Interviewer: A phenylalanine in one of the target's helices marks this site, flanked in sequence by an aspartate and a nearby valine. The target is a ribonuclease inhibitor from Atopostipes, possibly just one domain of it.

Its sequence is: MKIMVIDGDFMVTKDLMYAHLNRVFSFPKYFGSNLDALWDVLNESSEPTVVEFTHVNAVIEHLGKYGEKLVSIFHQLDEENEFYTVNFYPGEIKANK

The starting minibinder, 85 residues long, is: GARELFERYLESQSEEDVERLYRLFKHIVETLEEMENGEKVIEEVARAKEGSGNEAERALFAFMAEDREESEEFFERYLERRRAQ

Structure prediction before any mutation:
Amino acid sequence: MKIMVIDGDFMVTKDLMYAHLNRVFSFPKYFGSNLDALWDVLNESSEPTVVEFTHVNAVIEHLGKYGEKLVSIFHQLDEENEFYTVNFYPGEIKANK
Amino acid sequence: GARELFERYLESQSEEDVERLYRLFKHIVETLEEMENGEKVIEEVARAKEGSGNEAERALFAFMAEDREESEEFFERYLERRRAQ
């Protein structure tokens, strides 16, 4: 089982977003850096994966509707692909204890 | 200059916010090392943050656009000093 951490803080522009995702997921060279291509490459794996999507609100702040579409892709992945579990964290992780 | 403005805004930030900004800074630097069009990345980030209410972020990206190498050296030294306090 893999654990992948992606961070909306790093998704300031589309280029930075795709660079971050590429670094975490190690997409193939033919990856076209668009949302349809992203969906396709994420679904190529059958290795069980947990995705921790941190600072989700930041990606929407940075990218607007494009960020909303990215978040929707990960929701859809969680719902439709048995090999993925996606956990969403809207913002800061508050220290307690 | 840009360095002094950035330092001034950093002093008003919490340790948590400074560390969070530094993590973003490192991500950008690493991305620039991987891409042929690094100036494009900096310009895009500066444009994306132009309307931001976070003055430290805007000052950082302006500093990076002016002198990327100095911004890296400064931010790393700043963190060393702040952590040593």
């Amino acid at each position: 089982m893999k654990i992948m951490v992606i961070d909306g803080d790093f998704m300031v522009t589309k280029d930075l977003m795709y660079a971050h995702l590429n670094r975490v997921f190690s997409f193939p060279k033919y990856f076209g850096s668009n949302l349809d291509a992203l969906w396709d490459v994420l679904n190529e794996s059958s290795e069980p994966t947990v995705v921790e999507f941190t600072h989700v609100n930041a990606v929407i702040e940075h990218l607007g509707k494009y960020g909303e579409k990215l978040v929707s892709i990960f929701h859809q992945l969680d719902e439709e692909n048995e090999f993925y579990t996606v956990n969403f964290y809207p913002g800061e992780i508050k220290a307690n204890k | 200059g840009a360095r002094e403005l950035f330092e001034r805004y950093l002093e008003s930030q919490s340790e948590e916010d400074v560390e969070r900004l530094y993590r973003l800074f490192k991500h950008i630097v690493e991305t620039l090392e991987e891409m042929e069009n690094g100036e494009k990345v900096i310009e895009e980030v500066a444009r994306a943050k132009e309307g931001s209410g976070n003055e430290a972020e805007r000052a950082l990206f302006a500093f990076m656009a002016e002198d990327r190498e100095e911004s890296e050296e400064f931010f790393e030294r700043y963190l060393e000093r702040r952590r040593a306090q």

How do they meet?

Designer: Binder helices 2 and 3 cover the target's nonpolar F10, V12 and L16, with salt bridges to its D9, D15 and R23 around them. All structures here are computed, so every effect on binding is a prediction, not a measurement. Each round alters the template, meaning the best design so far, and is judged against it.

Interviewer: What does L24F, in binder helix 2, do?

Designer: It is predicted to destabilize the complex. Leucine rests against the target's F10 and V12, while phenylalanine keeps V12 but trades F10 for D9. Binder H27 also loses its hydrogen bonds to the backbone of target F10 and L16, so the ring may disturb the surrounding fit.

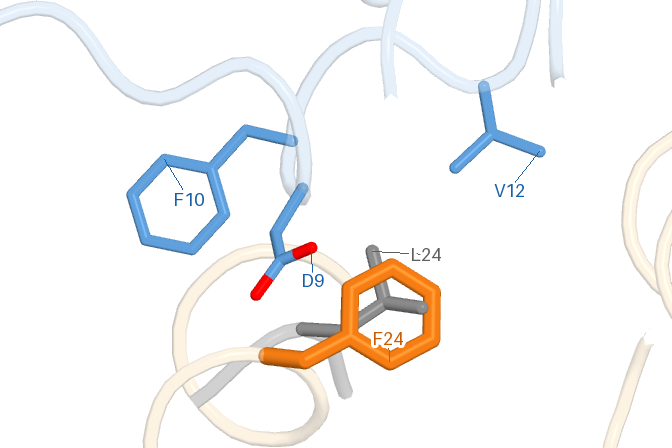
L24F beside target D9, F10 and V12, with the old side chain gray, the new one orange and target residues blue. Throughout, dashed lines are the polar contacts of just the one model drawn; a bond that most other predictions lack is treated as absent in the text.

Interviewer: And L24D?

Designer: Predicted affinity is far lower, and the variant cannot be placed reliably on the target. Aspartate would put a negative charge where leucine covers target F10 and V12, close to the acidic D9, which is plausibly costly.

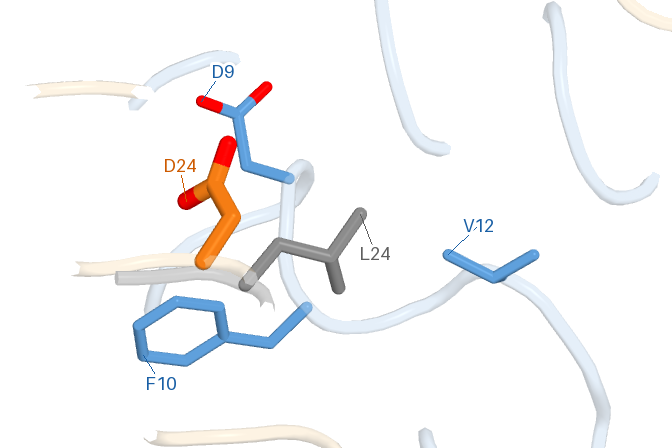
L24D laid onto the template's pose, near target D9, F10 and V12.

Interviewer: What about R20K and E30F in helix 2, with V45I in helix 3?

Designer: That is a much poorer predicted binder, with no dependable binding mode. In the template, R20 forms a salt bridge with target D9, E30 grazes target R23, and V45 contacts target V12 and L16. Shortening the arginine or enlarging the valine could hurt, but no swap can be singled out.

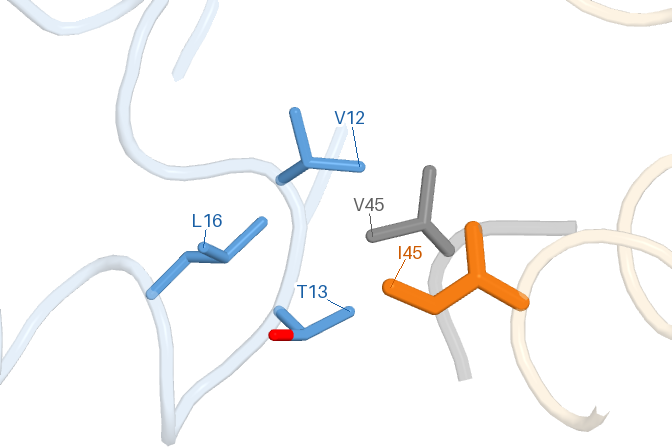
V45I laid onto the template's pose, near target V12, T13 and L16.

Interviewer: Suppose helix 2 takes R23H, L24A and E34K.

Designer: Together they are predicted to destabilize the complex greatly, and the docking becomes uncertain. Binder R23 and L24 both lean on target F10, and smaller side chains would cover less of it. E34K also reverses the charge that pairs with the target's own R23. Any of these could contribute.

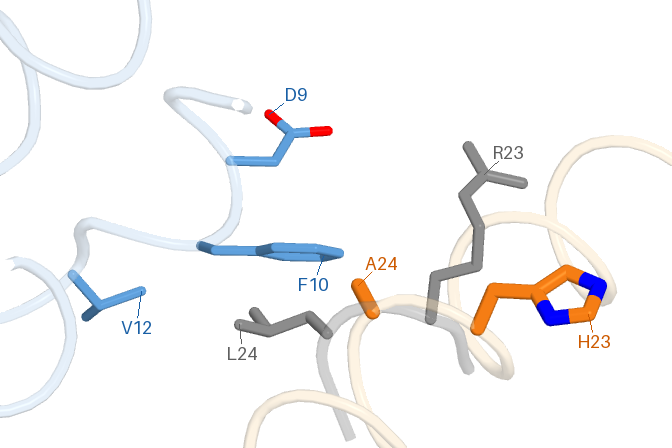
L24A and R23H laid onto the template's pose, near target D9, F10 and V12.

Interviewer: How do I28A and T31W in helix 2 fare with E44S in helix 3?

Designer: Predicted affinity drops sharply, and no trustworthy arrangement emerges. I28 and T31 both touch target L16, so alanine might leave a gap while tryptophan crowds the area. Removing E44's charge from beside the acidic target D15 sounds helpful, but its separate effect is hidden.

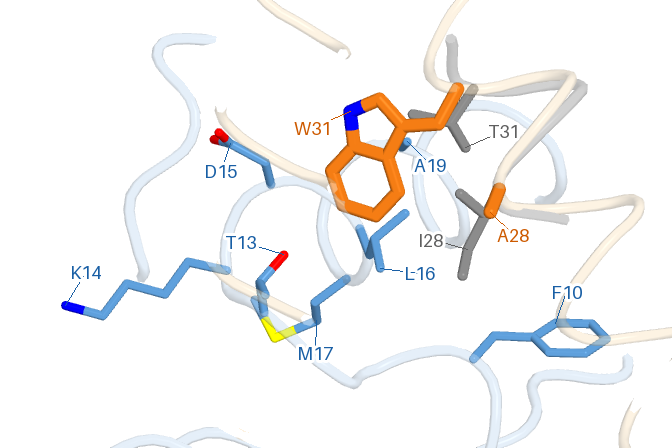
T31W and I28A laid onto the template's pose, near target F10, T13, K14, D15, L16, M17 and A19.

Interviewer: What happens with H27F, in helix 2?

Designer: It is predicted to stabilize the complex, and it becomes the template. Histidine touches target F10 and H20, and hydrogen-bonds to target R23 and the backbone of F10 and L16. Phenylalanine gives up those bonds and nestles against F10, L16, H20 and R23, while binder L24 loses touch with V12. A nonpolar ring seems to suit this hollow better, perhaps because burying a polar ring means stripping away its water.

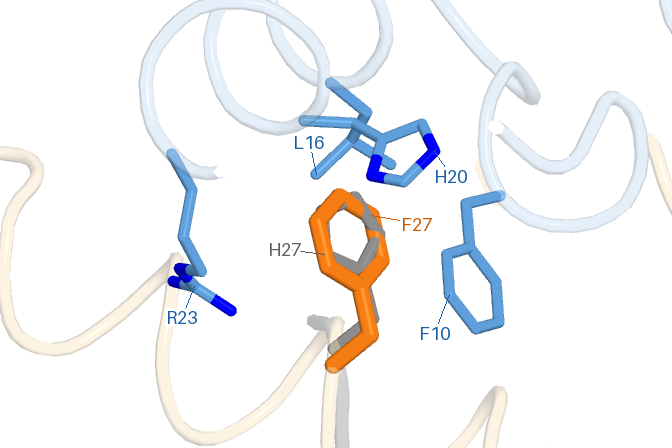
H27F among target F10, L16, H20 and R23.

Interviewer: One turn along that helix, what does E30K do?

Designer: Predicted affinity is essentially unchanged, so the template stays. Glutamate forms a salt bridge with target R23 in this model, and lysine puts a like charge there. That the reversal is tolerated suggests the bridge contributes little.

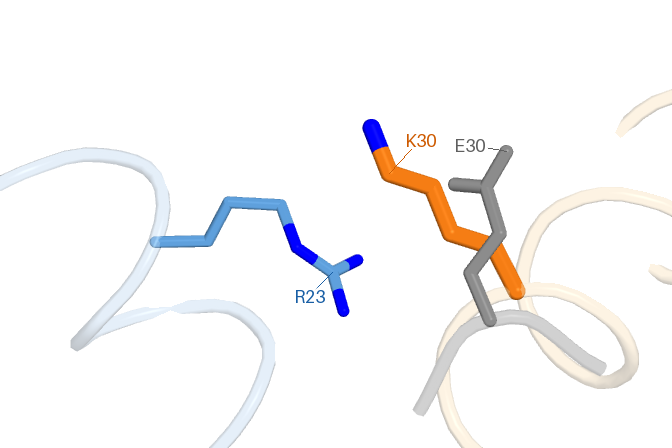
E30K beside target R23.

Interviewer: And E30Y?

Designer: It is about as good a predicted binder, and is not kept. Tyrosine lies against target R23 in place of the salt bridge. Aromatic rings often pair well with arginine, but here that brings no evident advantage.

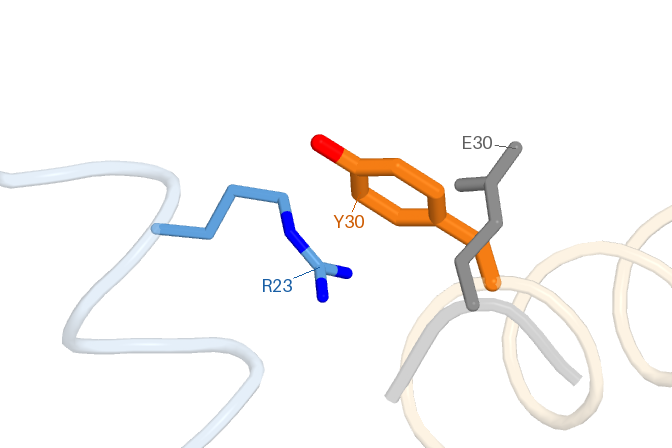
E30Y beside target R23.

Interviewer: Over in helix 3, what about A48V?

Designer: Predicted affinity is higher, and the swap joins H27F in the template. Alanine only skims target V12, whereas valine settles against both V12 and H62. Binder E44 also gains contact with target T13. The added methyl groups probably fill space that alanine leaves open.

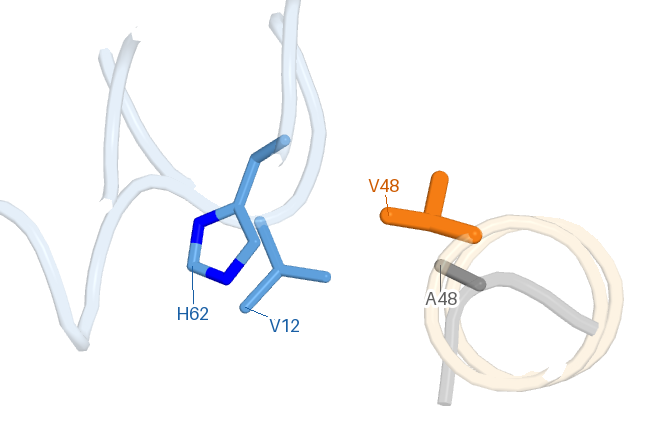
A48V beside target V12 and H62.

Interviewer: What comes of R20T, F27S and V48Q together?

Designer: The result is a far poorer predicted binder whose position on the target is unresolved. Threonine cannot reproduce R20's salt bridge with target D9, serine removes the ring lying among F10, L16 and H20, and glutamine brings a polar group to V12 and H62. All look unfavorable, though their shares are unknown.

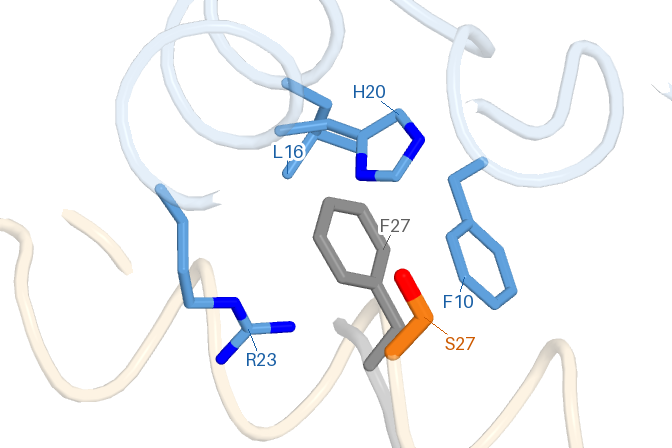
F27S laid onto the template's pose, near target F10, L16, H20 and R23.

Interviewer: Back in helix 2, how does L24K do?

Designer: It is predicted to destabilize the complex severely. Lysine leaves target F10, which leucine covers, and forms a salt bridge with D9. The new charge pair apparently cannot replace leucine's nonpolar fit.

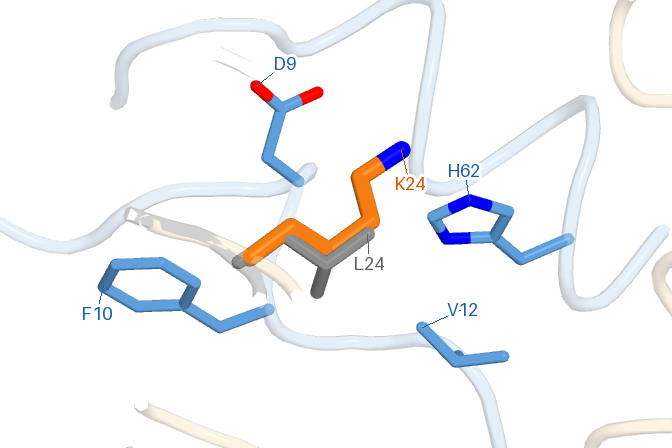
L24K near target D9, F10, V12 and H62.

Interviewer: And T31S, further along?

Designer: Predicted affinity stays about level, and threonine remains. It touches target L16, while serine, one methyl group smaller, only brushes L16 and A19. That methyl seems dispensable.

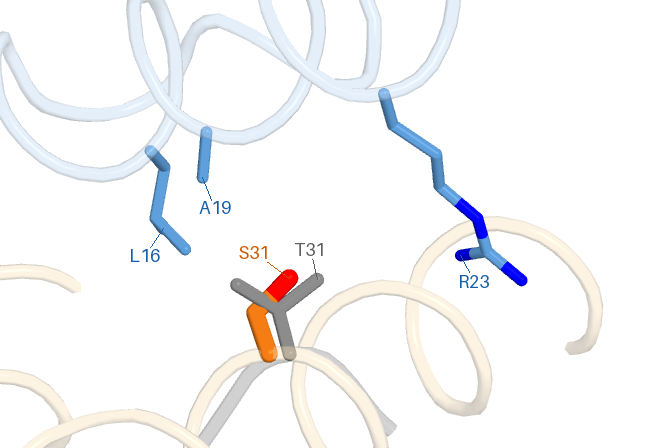
T31S near target L16, A19 and R23.

Interviewer: What does L24W do?

Designer: It makes a much poorer predicted binder. Tryptophan keeps leucine's contact with target F10, adds D9 and V12, and hydrogen-bonds to the D9 backbone. Binder R20 gains a hydrogen bond to target H55, but binder R23 loses the salt bridge it makes with target E92 in the template. The bulk may be shifting its neighbors, and touching more of the target need not mean fitting better.

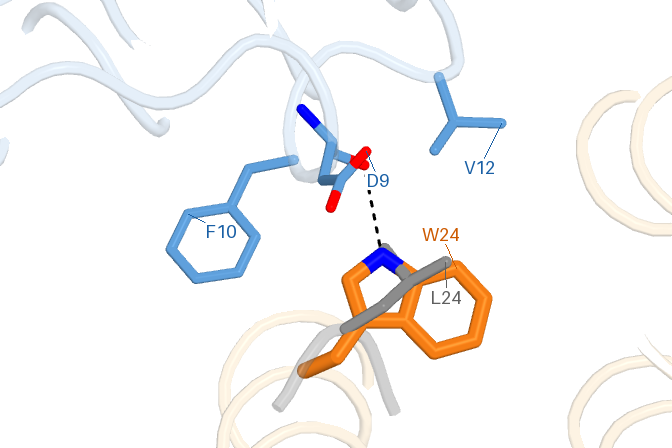
L24W beside target D9, F10 and V12.

Interviewer: What about R23K, next door on the binder?

Designer: The complex is predicted to be about as stable, so arginine stays. Lysine preserves the salt bridge with target E92 and also touches F10. Either positive side chain appears to serve.

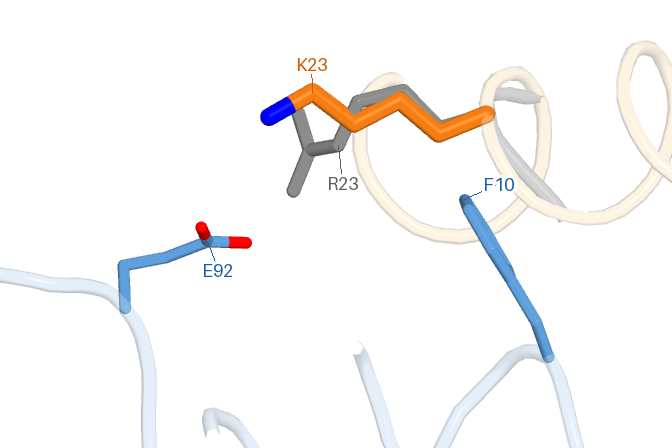
Binder R23K near target F10 and E92.

Interviewer: And V45Y, in helix 3?

Designer: Predicted affinity falls steeply. Tyrosine keeps valine's contact with target V12 and reaches T13, while binder E57 gains a hydrogen bond to target H62 and binder F61 meets V12. However, binder I28, E44 and V48 come away from target L16, T13 and V12, respectively. The large ring probably forces a close-fitting surface to rearrange.

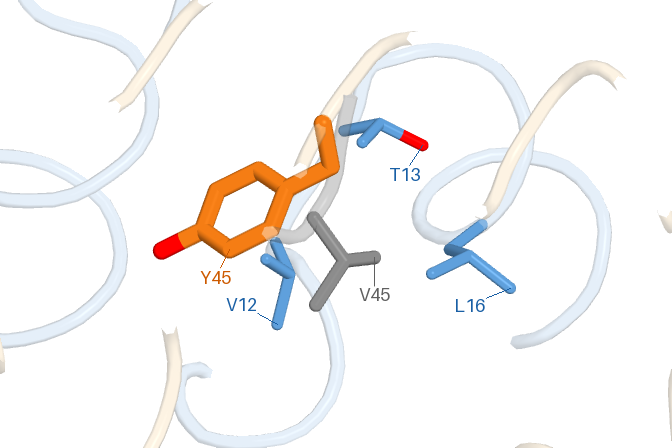
V45Y near target V12, T13 and L16.

Interviewer: How about L24H?

Designer: That is predicted to destabilize the complex strongly. Histidine retains target F10 and adds D9. Binder R20 picks up a hydrogen bond to target H55 and a salt bridge with E92, which binder R23 loses. Like phenylalanine, lysine and tryptophan here, it meets D9, suggesting that leucine's compact, nonpolar shape fits in a way these do not.

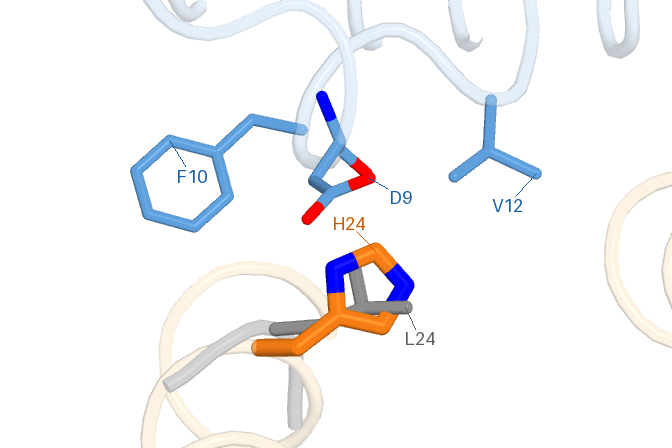
L24H beside target D9, F10 and V12.

Interviewer: What if the binder takes R23K, F27S and E44R?

Designer: Predicted affinity is much lower. Serine keeps only target F10, giving up L16 and H20. K23 makes no lasting contact, so the bridge to target E92 is gone, and binder R20 leaves H55. R44 still touches target T13, without glutamate's like charge beside D15. Since R23K alone is neutral, the missing ring is a natural suspect, but E44R or the combination could matter too.

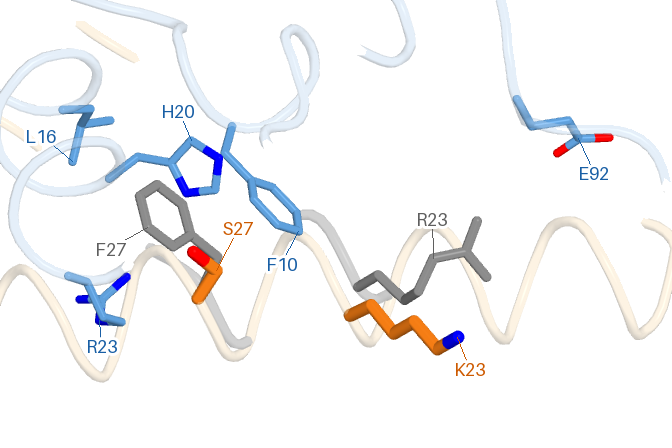
Binder F27S and R23K near target F10, L16, H20, R23 and E92.

Interviewer: And E30H?

Designer: It is neither a better nor a poorer predicted binder to any clear degree, and the template stands. Glutamate only grazes target R23 in the current model, as does histidine. That fits a peripheral position with little preference.

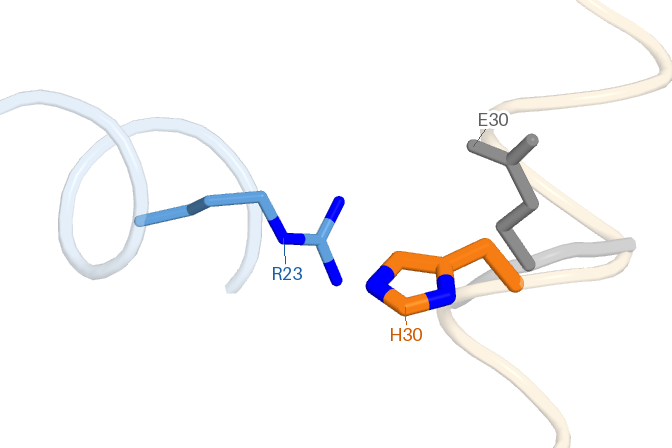
E30H beside target R23.

Interviewer: What about S12E in helix 1, A46V in helix 3 and L79V in helix 5?

Designer: The set is predicted to stabilize the complex, and all three are carried forward. None of these positions holds a steady contact with the target before or after, so contacts do not explain the gain. An effect on the binder's own fold is possible, and no swap can take individual credit.

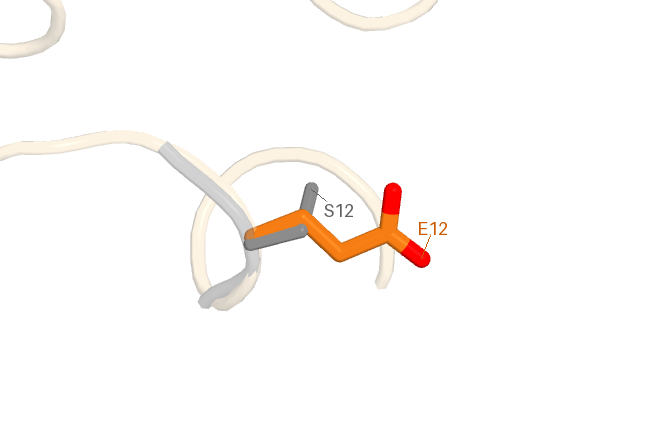
S12E on the binder, with no target residue close enough to be drawn.

Interviewer: Which design comes out best overall?

Designer: The one carrying S12E, H27F, A46V, V48 in place of alanine, and L79V. It is a far better predicted binder than the start, with a confidently modeled interface.

Its sequence is: GARELFERYLEEQSEEDVERLYRLFKFIVETLEEMENGEKVIEEVVRVKEGSGNEAERALFAFMAEDREESEEFFERYVERRRAQ

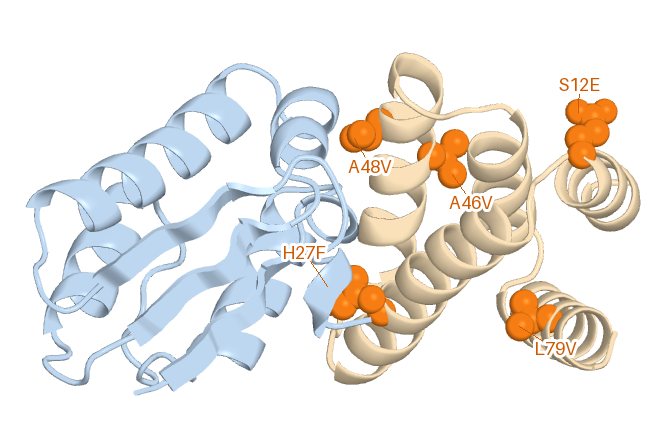
The whole final complex, with the target pale blue, the binder pale orange and side chains that differ from the start as orange spheres.

Interviewer: So what does this target want from a binder?

Designer: The predictions favor closely fitted nonpolar cover for its F10, V12 and L16. On binder helix 2, that means phenylalanine at 27 among target F10, L16 and H20, and leucine at 24 against F10. On helix 3, it means valines at 45 and 48 around target V12, with V48 also reaching H62. Binder I28 and V41 cover target L16, though neither is tested alone.

Around that center, the models pair binder R20 with target D9, binder E34 with target R23, and arginine or lysine at binder 23 with target E92. How much each bridge contributes remains open. Binder position 30 accepts varied chemistry, and 31 takes threonine or serine.

The predictions argue against charged or aromatic side chains at 24, a large ring at 45, and combinations that shrink 27 to serine. Above all, they disfavor gaining polar contacts at the expense of the nonpolar fit.